A designed helical minibinder on a SnoaL-like domain

The target was a SnoaL-like domain-containing protein from Pseudomonadota, and the sequence shown may be one domain of it. Proteins of this family typically fold into a compact cone of helices packed against a curved sheet. The binder was a 67-residue minibinder built from helices. All structures and outcomes described here were computed, by scoring interfaces that a model had generated, and none was measured.

Target sequence: MMNSATQLLQSYIEGPHDAASVLSLFAEDGVLEAPYFATFGMPWQFKGHAALAATFGHLPHIYPDLRFENLRITCESDHVAVGEYEFIATSAKTGRRVHQLSNITVVEKRGRISLLREFQNIAEIALALFADGLAGVDIPVDRALRIGAYSGQS

Starting binder sequence: MKREFSEEAQEVIKFMLFIAVVGKSNGSDEDAKRWLRFLLRYYGIKDEEERKRIEEIFEELFEEEKQ

The predicted pose of the binder on its target:
Amino acid sequence: MMNSATQLLQSYIEGPHDAASVLSLFAEDGVLEAPYFATFGMPWQFKGHAALAATFGHLPHIYPDLRFENLRITCESDHVAVGEYEFIATSAKTGRRVHQLSNITVVEKRGRISLLREFQNIAEIALALFADGLAGVDIPVDRALRIGAYSGQS
Amino acid sequence: MKREFSEEAQEVIKFMLFIAVVGKSNGSDEDAKRWLRFLLRYYGIKDEEERKRIEEIFEELFEEEKQ
Repeated sequence: MMNSATQLLQSYIEGPHDAASVLSLFAEDGVLEAPYFATFGMPWQFKGHAALAATFGHLPHIYPDLRFENLRITCESDHVAVGEYEFIATSAKTGRRVHQLSNITVVEKRGRISLLREFQNIAEIALALFADGLAGVDIPVDRALRIGAYSGQS
Repeated sequence: MKREFSEEAQEVIKFMLFIAVVGKSNGSDEDAKRWLRFLLRYYGIKDEEERKRIEEIFEELFEEEKQ
């Protein structure tokens, strides 16, 4: 039996969060996106297992106690699941806490995640990660994400 | 006489590989360079020699990954 989009989303949120466990859910060319991180000039799109391994390998340096809780599936279809969940963590750098509602979409292809896209409250993230909050954050307004902003994918 | 990297620079160096891998996977060396400049500012790396050394290491990572 191949995993559905809903099962993949459930496994991502509720399952083990080590890099190997997370990678097993993703297609070899699967993509994770956090588009609002573009606002900080930070990486927001992670294509393929190498990028995903690097991302999940680095998360404990940022959030040693990261956990996801209270997943609610809000919409589902044959190959797409949409949900909400709580992102709970403490910043290793500042000691400040994050406890936010996040929105997440999983697109399934052949039993694996082809796209996981999540939108986080980046104001809370900035206040937790940066000593001065939003002060000094370089916002690349000429690179603001819009529909079609992924032209560099070619 | 070279000095050891500061604690802040060591954090940037830990993130450099992550940035290089993501930039290469996305096909965007320019984005990877932008992200490095952000990290240098985020961690407060103001010493010009230290910045230059970090940037040189980063450039070497991209030369190796073009093989």

The target's site combined greasy and charged surface. Phe40, Ala50, Ala51, Ala54, His58, His61, Ile62 and Leu129 lay in helices, Phe46 and Lys47 in a strand, and Met42, Pro43, Lys93, Phe130, Asp132 and Arg143 in loops. The starting binder met it with two helices. From helix 1, Phe15, Phe18, Val21 and Val22 reached the target's helical face and Phe46, while the Asn26 side chain hydrogen-bonded to the backbone of Gln45. From helix 2, Trp35 and Phe38 covered Met42, Tyr42 lay against Lys93, Leu129 and Phe130, and Arg34 sat close to the target's Arg143, a pairing of like charges. This design was the first baseline.

The first variant carried three swaps: Val22 to Met, Asn26 to Asp and Arg34 to Lys. It was predicted to be a far weaker binder, so the baseline stayed. Val22 had packed on the target's Phe46 and Ala51, Asn26 had held the Gln45 backbone, and Arg34 had lain against Arg143. The model found no dependable placement for the variant, so its new contacts cannot be read. One possible reason is that Met was too long for the space Val22 had filled, but the three swaps cannot be separated.

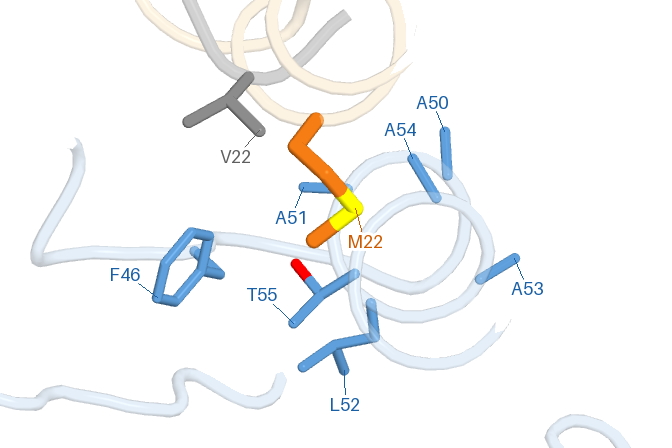
Close-up of Val22 to Met, with the old side chain gray, the new one orange and target residues including Phe46, Ala50 and Ala51 blue. Dashes in these pictures mark polar contacts in a single prediction; the text follows the consensus of the predictions, so the two can differ.

The second variant made a single swap in helix 2, Arg34 to Val. The model expected almost no change in binding, and the baseline was kept. Arg34 had packed on the target's Arg143 despite the matching charge; Val34 packed on Gly41 and Arg143. Losing an unfavorable charge pairing may have offset losing the longer side chain's reach.

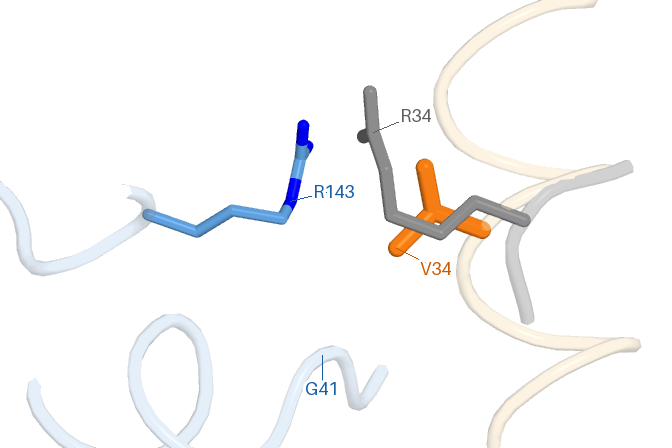
Close-up of Arg34 to Val, with the target's Gly41 and Arg143.

Next came Val22 to Tyr, Phe38 to Tyr and Arg41 to Lys together. The modelled interface deteriorated sharply, and the baseline held. Before the swaps, Val22 packed on Phe46 and Ala51, Phe38 on Met42 and Phe130, and the Arg41 side chain hydrogen-bonded to the backbone of Gly136. No reliable arrangement emerged afterward. Tyr is much larger than Val and may not have fitted at position 22, though any of the three could have been responsible.

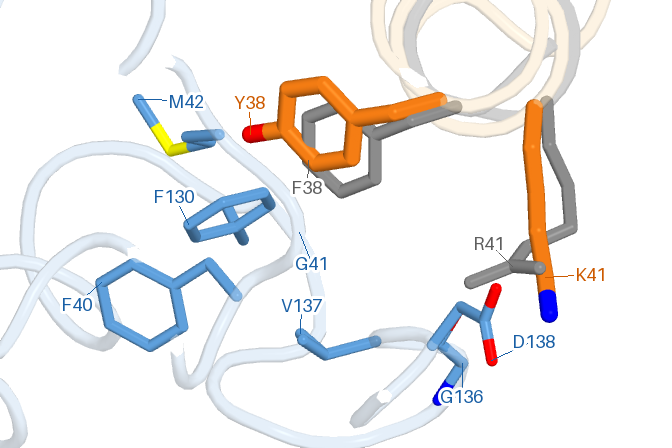
Close-up of Phe38 to Tyr and Arg41 to Lys, with target residues including Met42, Phe130 and Gly136.

Another variant combined Phe15 to Tyr, Ser25 to Lys and Arg34 to Lys. It underperformed the baseline in silico by a wide margin and was not carried forward. Phe15 had packed on the target's Ile62, and Ser25 had sat at the edge of the interface near Lys47, Ala50 and Ala51. The model gave no trustworthy pose. Lys25 would have put a positive charge near the target's Lys47, a plausible but unproven source of trouble.

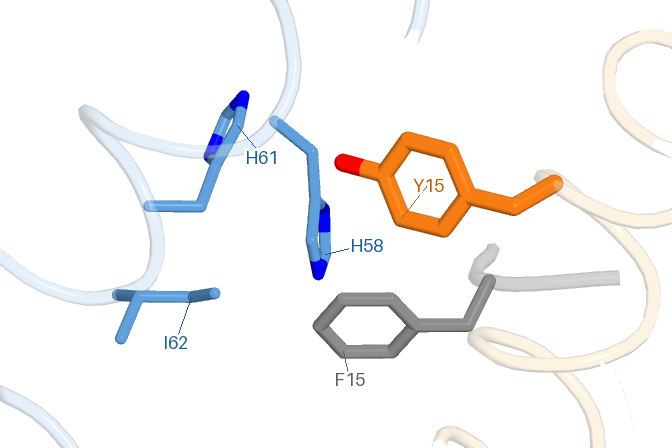
Close-up of Phe15 to Tyr, with the target's His58, His61 and Ile62.

In the following variant the swaps were Phe18 to Met, Ser25 to Ile and Asp31 to Ala. By the model it was much less likely to bind, and the baseline remained. Phe18 had been a broad contact, covering Pro43, Phe46, Ala54, Thr55 and His58, while Asp31 had made only slight contact with the target's Arg143. The variant's pose was too uncertain to interpret. Removing Asp31's negative charge near Arg143 may have hurt, but the trial does not isolate it.

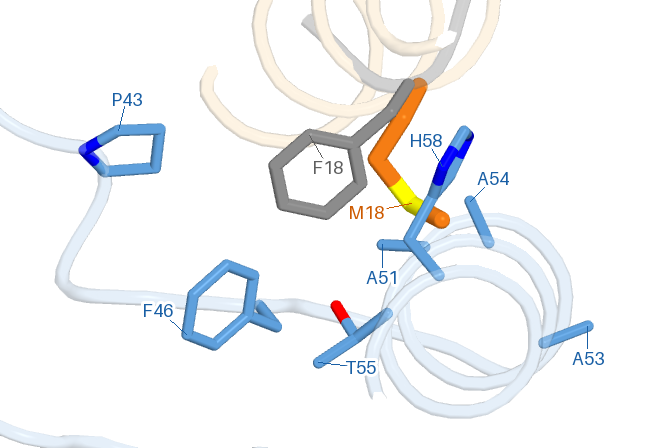
Close-up of Phe18 to Met, with target residues including Pro43, Phe46, Ala54 and His58.

Glu8 to Asp, Met16 to Leu and Trp35 to Tyr were then tried together. The variant was expected to be a stronger binder, by a plain margin, and became the new baseline. Glu8 had made no steady contact, whereas Asp8 formed a salt bridge with the target's Lys93. Tyr35 kept Trp35's packing on Met42 and Pro43 and added His58, with a hydrogen bond. Residue 16 touched nothing steadily either way. The binder also shifted: Asn26 gained a bond to the Lys47 backbone, while Phe18 lost Phe46. The new polar contacts may account for the gain, but credit cannot be divided among the swaps.

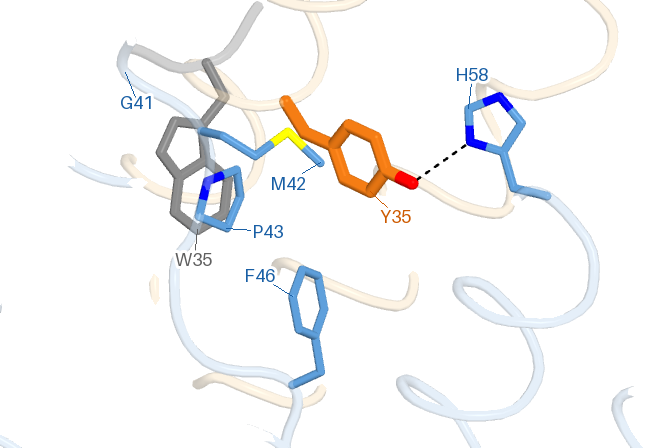
Close-up of Trp35 to Tyr, with target residues including Met42, Pro43, Phe46 and His58.

From this baseline, a variant took Phe15 to Ala, Phe18 to Asp and Tyr42 to Phe. It outperformed the baseline in silico, again plainly, and replaced it. Phe15 had packed on His58 and His61, and Ala15 only grazed His58. Phe18 had covered Ala54, Gly57 and His58, of which Asp18 kept Ala54. Phe42 retained Tyr42's packing on Ile62, Lys93 and Leu129 but gave up hydrogen bonds to Ser91 and to the Lys93 backbone. These contacts, mostly losses, do not explain the predicted gain.

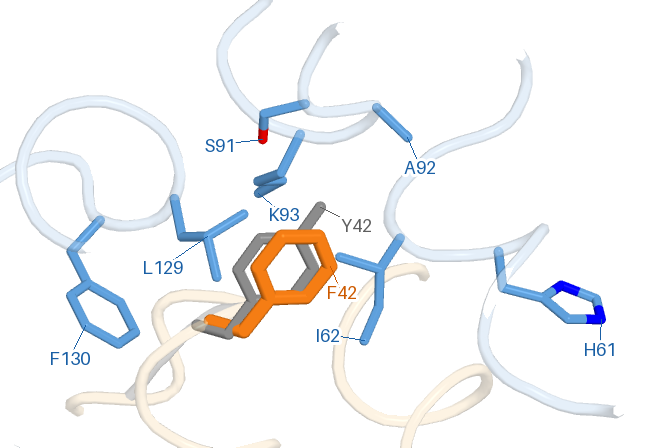
Close-up of Tyr42 to Phe, with target residues including Ile62, Ser91, Lys93 and Leu129.

The next variant swapped only Val21 to Thr, in the middle of helix 1. Its predicted binding was level with the baseline's, which was retained. Val21 had packed on the target's Ala50; Thr21 packed on Ala50 and Ala54. The two side chains are close in size and shape, which probably explains the small effect.

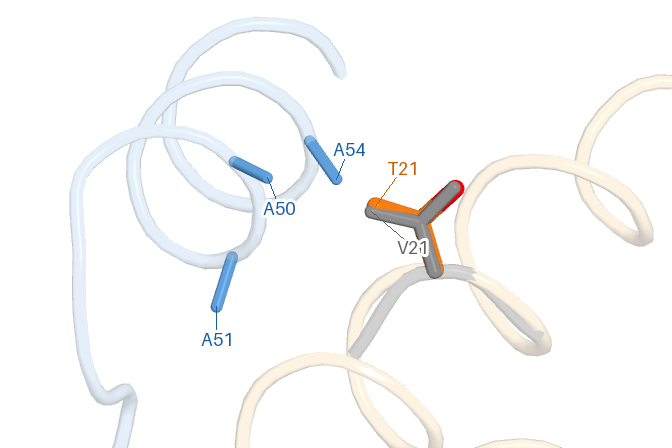
Close-up of Val21 to Thr, with the target's Ala50, Ala51 and Ala54.

Asp29 to Glu, near the start of helix 2, was also tested alone. The model saw no real difference, and the baseline was unchanged. Neither side chain made a steady contact with the target, and both carry a negative charge, so a neutral result was unsurprising.

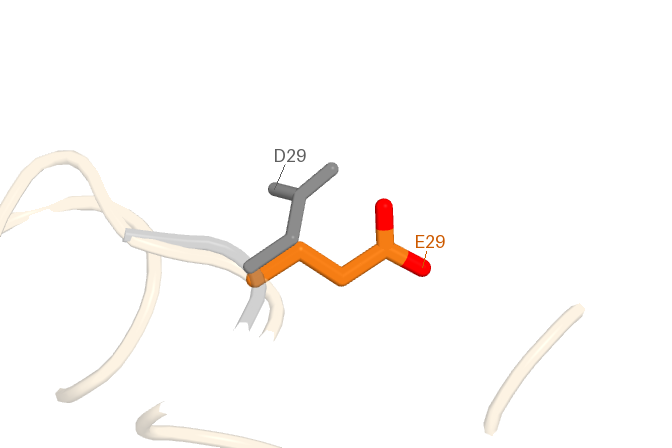
Close-up of Asp29 to Glu, with no target residue close enough to be drawn.

A further variant joined Ala15 to Gly, Phe38 to Asn and Arg41 to Tyr. Binding was predicted to weaken greatly, and the baseline stayed. Phe38 had packed on Phe40, Met42, Ile62, Leu129 and Phe130; Asn38 instead hydrogen-bonded to the backbones of Phe40, Gly41 and Asp138. Arg41 had paired with the target's Asp132, and Tyr41 could not keep that salt bridge, though it packed on Asp132 and Phe130. The binder moved, and Asp18, Val21 and Val22 lost their packing on Ala54, Ala50 and Phe46. Exchanging a large greasy side chain for a small polar one at 38 may have contributed, but the swaps were made together.

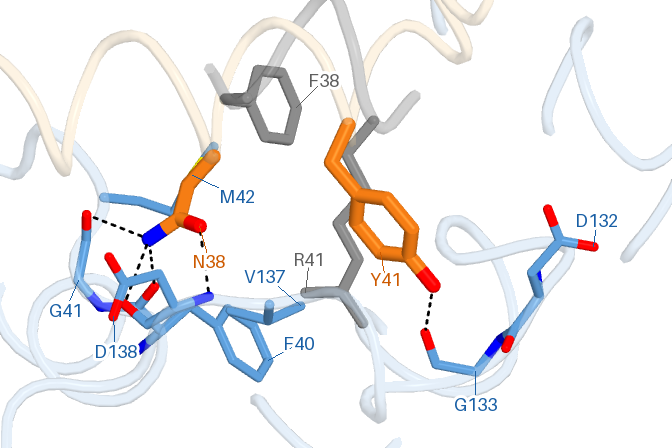
Close-up of Arg41 to Tyr and Phe38 to Asn, with target residues including Phe40, Met42, Asp132 and Asp138.

Asp8 to Leu, in helix 1, was a lone swap. The modelled interface deteriorated severely, and the baseline was kept. Asp8 had formed a salt bridge with the target's Lys93. Leu carries no charge and could not replace it, which is the likely reason, although no dependable pose was available to show what Leu8 did.

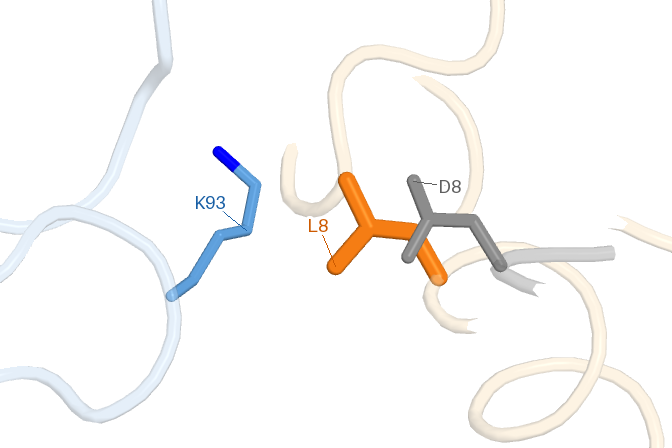
Close-up of Asp8 to Leu, with the target's Lys93.

The variant after that combined Ala9 to Gly, Val21 to Thr and Arg34 to Ala. It came out about even with the baseline in predicted binding, and nothing was carried forward. Residue 9 made no steady contact before or after, and Thr21 again packed on Ala50 and Ala54. Arg34, which in this baseline packed on Gly41, Met42 and Pro43 and formed a salt bridge with Asp142, gave way to an Ala34 that kept Met42 and Pro43. The surviving packing may have compensated for the lost charge pair.

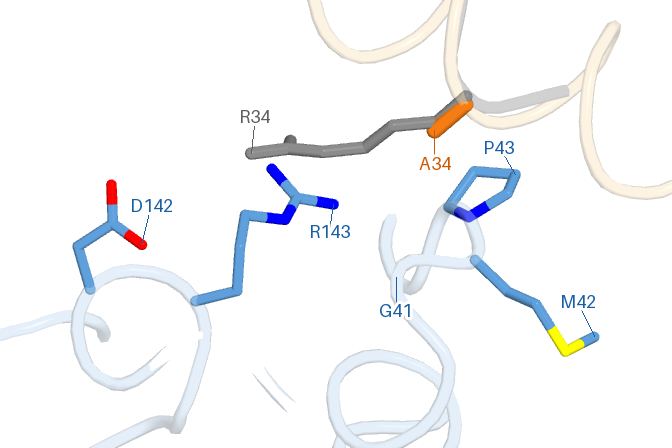
Close-up of Arg34 to Ala, with target residues including Met42, Pro43 and Asp142.

Val22 to Ala, Arg34 to Tyr and Phe42 to His formed the next set. The variant was far less likely to bind, by the model, and the baseline stood. Val22 had packed on Phe46 and Ala51, and Phe42 on Ile62, Lys93 and Leu129. No settled pose was found. His is smaller and more polar than Phe, so it may have suited that greasy contact less well, but the other swaps could equally have mattered.

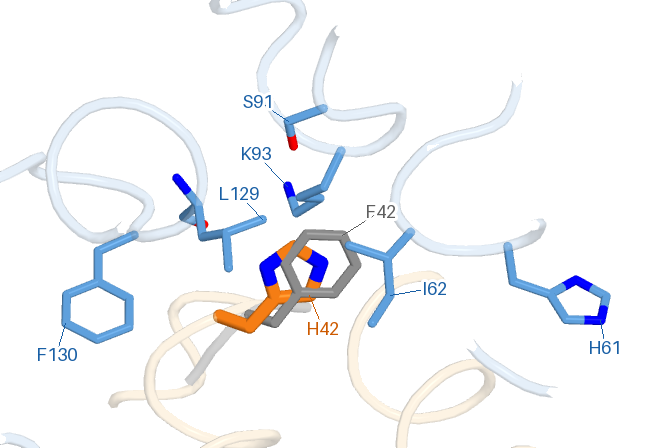
Close-up of Phe42 to His, with target residues including Ile62, Lys93 and Leu129.

Another trio was Leu17 to Asp, Arg34 to Ala and Ile54 to Leu. This variant was expected to be a weaker binder, plainly though not drastically, and was set aside. Ala34 kept packing on Pro43 but lost the salt bridge with Asp142. Residues 17 and 54 made no steady target contact before or after, so the contacts offer only a partial explanation. Asp17 may have disturbed the binder's own packing, since it put a charge where a greasy side chain had been.

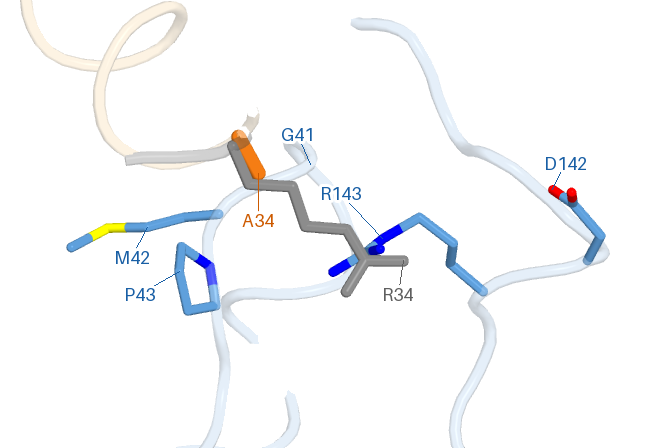
Close-up of Arg34 to Ala in this variant, with target residues including Met42, Pro43 and Asp142.

Ala15 to Gly, Ser25 to Thr and Phe42 to Trp were tried next. The prediction was for much weaker binding, and the baseline persisted. Ala15 had only skimmed His58, Ser25 had packed on Ala51, and Phe42 had packed on Ile62, Lys93 and Leu129. The model offered no convincing pose. Trp is bulkier than Phe and may have been too large beside those residues, though the trial does not single it out.

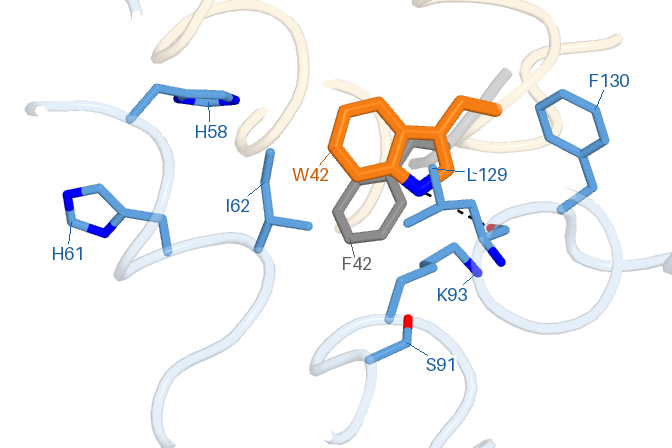
Close-up of Phe42 to Trp, with target residues including Ile62, Lys93 and Leu129.

Arg34 to Val was then made alone, this time on the current baseline. It was predicted to strengthen binding by a plain margin and became the new baseline. Val34 kept the packing on Met42 and Pro43 but lost Gly41 and the salt bridge with Asp142. Elsewhere, the Ser25 side chain gained a hydrogen bond to the Lys47 backbone, Asn26 packed on Lys47, and Tyr35 exchanged Met42 for Phe46. A compact greasy side chain may simply have suited Met42 and Pro43 better than a long charged one.

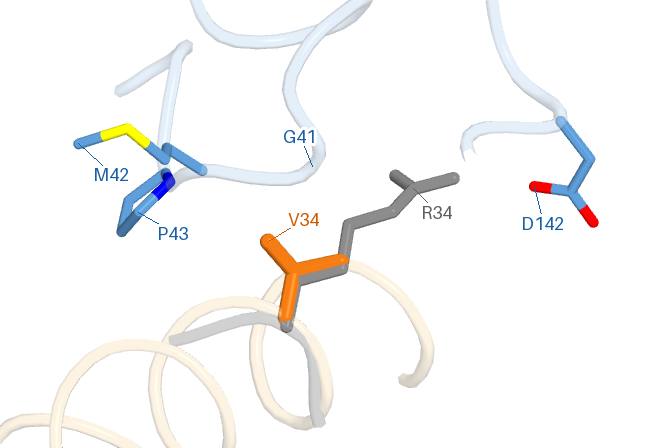
Close-up of Arg34 to Val on the later baseline, with the target's Gly41, Met42, Pro43 and Asp142.

The last variant brought together Met1 to Phe, Arg3 to Asp and Val21 to Thr. It was predicted to bind far more weakly than the baseline, which therefore stood. Residues 1 and 3, in the loop before helix 1, had made no steady target contact, and Val21 had packed on Ala50. With no reliable pose, the contacts do not explain the fall. Val21 to Thr had been neutral alone on an earlier baseline, which hints at the terminal swaps or at the combination.

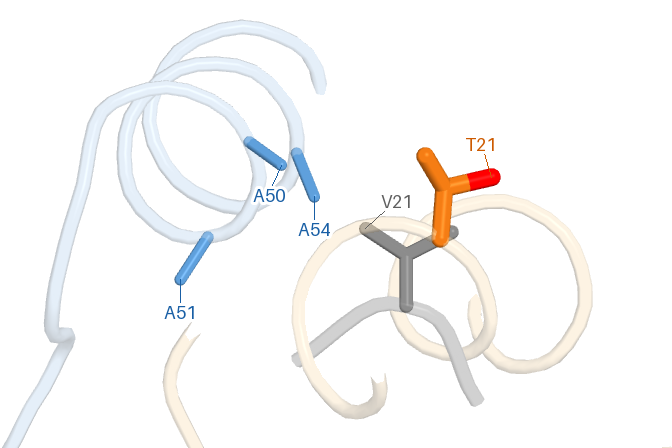
Close-up of Val21 to Thr in this variant, with the target's Ala50, Ala51 and Ala54.

The best design overall was therefore the one that carried Arg34 to Val, on top of Glu8 to Asp, Phe15 to Ala, Met16 to Leu, Phe18 to Asp, Trp35 to Tyr and Tyr42 to Phe. It was predicted to be a far stronger binder than the starting design, with a confidently modelled interface.

Final binder sequence: MKREFSEDAQEVIKALLDIAVVGKSNGSDEDAKVYLRFLLRFYGIKDEEERKRIEEIFEELFEEEKQ

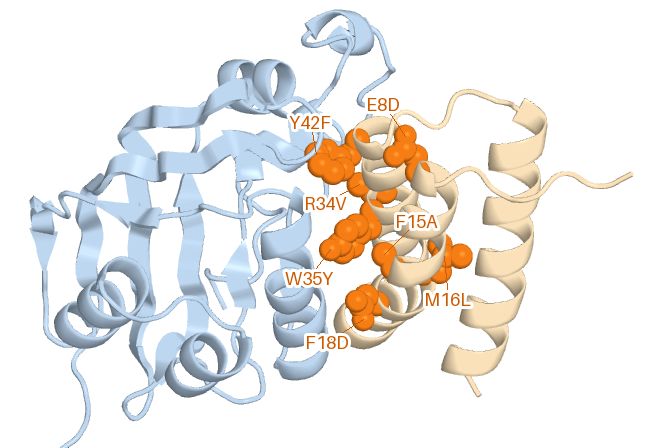
The whole final complex, with the target pale blue, the binder pale orange and the side chains that differ from the start shown as orange spheres.

For this target, the predictions favor a binder that lays two helices over the greasy site and places a few charges precisely. At position 8 they favor Asp, facing the target's Lys93; the lone swap to Leu makes this the clearest lesson. At 34 they favor a small greasy side chain over Met42 and Pro43, although the benefit of Val depended on the rest of the design. At 22, Val suited Phe46 and Ala51, and Met, Tyr and Ala all appeared in variants that fell far behind, always with other swaps. Position 21 accepted Val or Thr against Ala50, at least when Thr came alone or with mild company.

In helix 2, the best design kept Phe38 among Met42, Pro43, Ile62, Leu129 and Phe130, Phe42 on Ile62, Lys93 and Leu129, and Arg41 paired with Asp132. Replacements at these positions are best treated with caution, except that Tyr also served at 42 in the starting design. Tyr35 packed on Pro43 and Phe46, while Ser25 and Asn26 held the backbone of the Lys47 strand. Positions 15 and 18 did not need large aromatic side chains, since Ala and Asp were both present in the best design. What the predictions advise against is losing the charge at 8 and, more tentatively, putting bulky or polar replacements into the greasy contacts at 22, 38 and 42.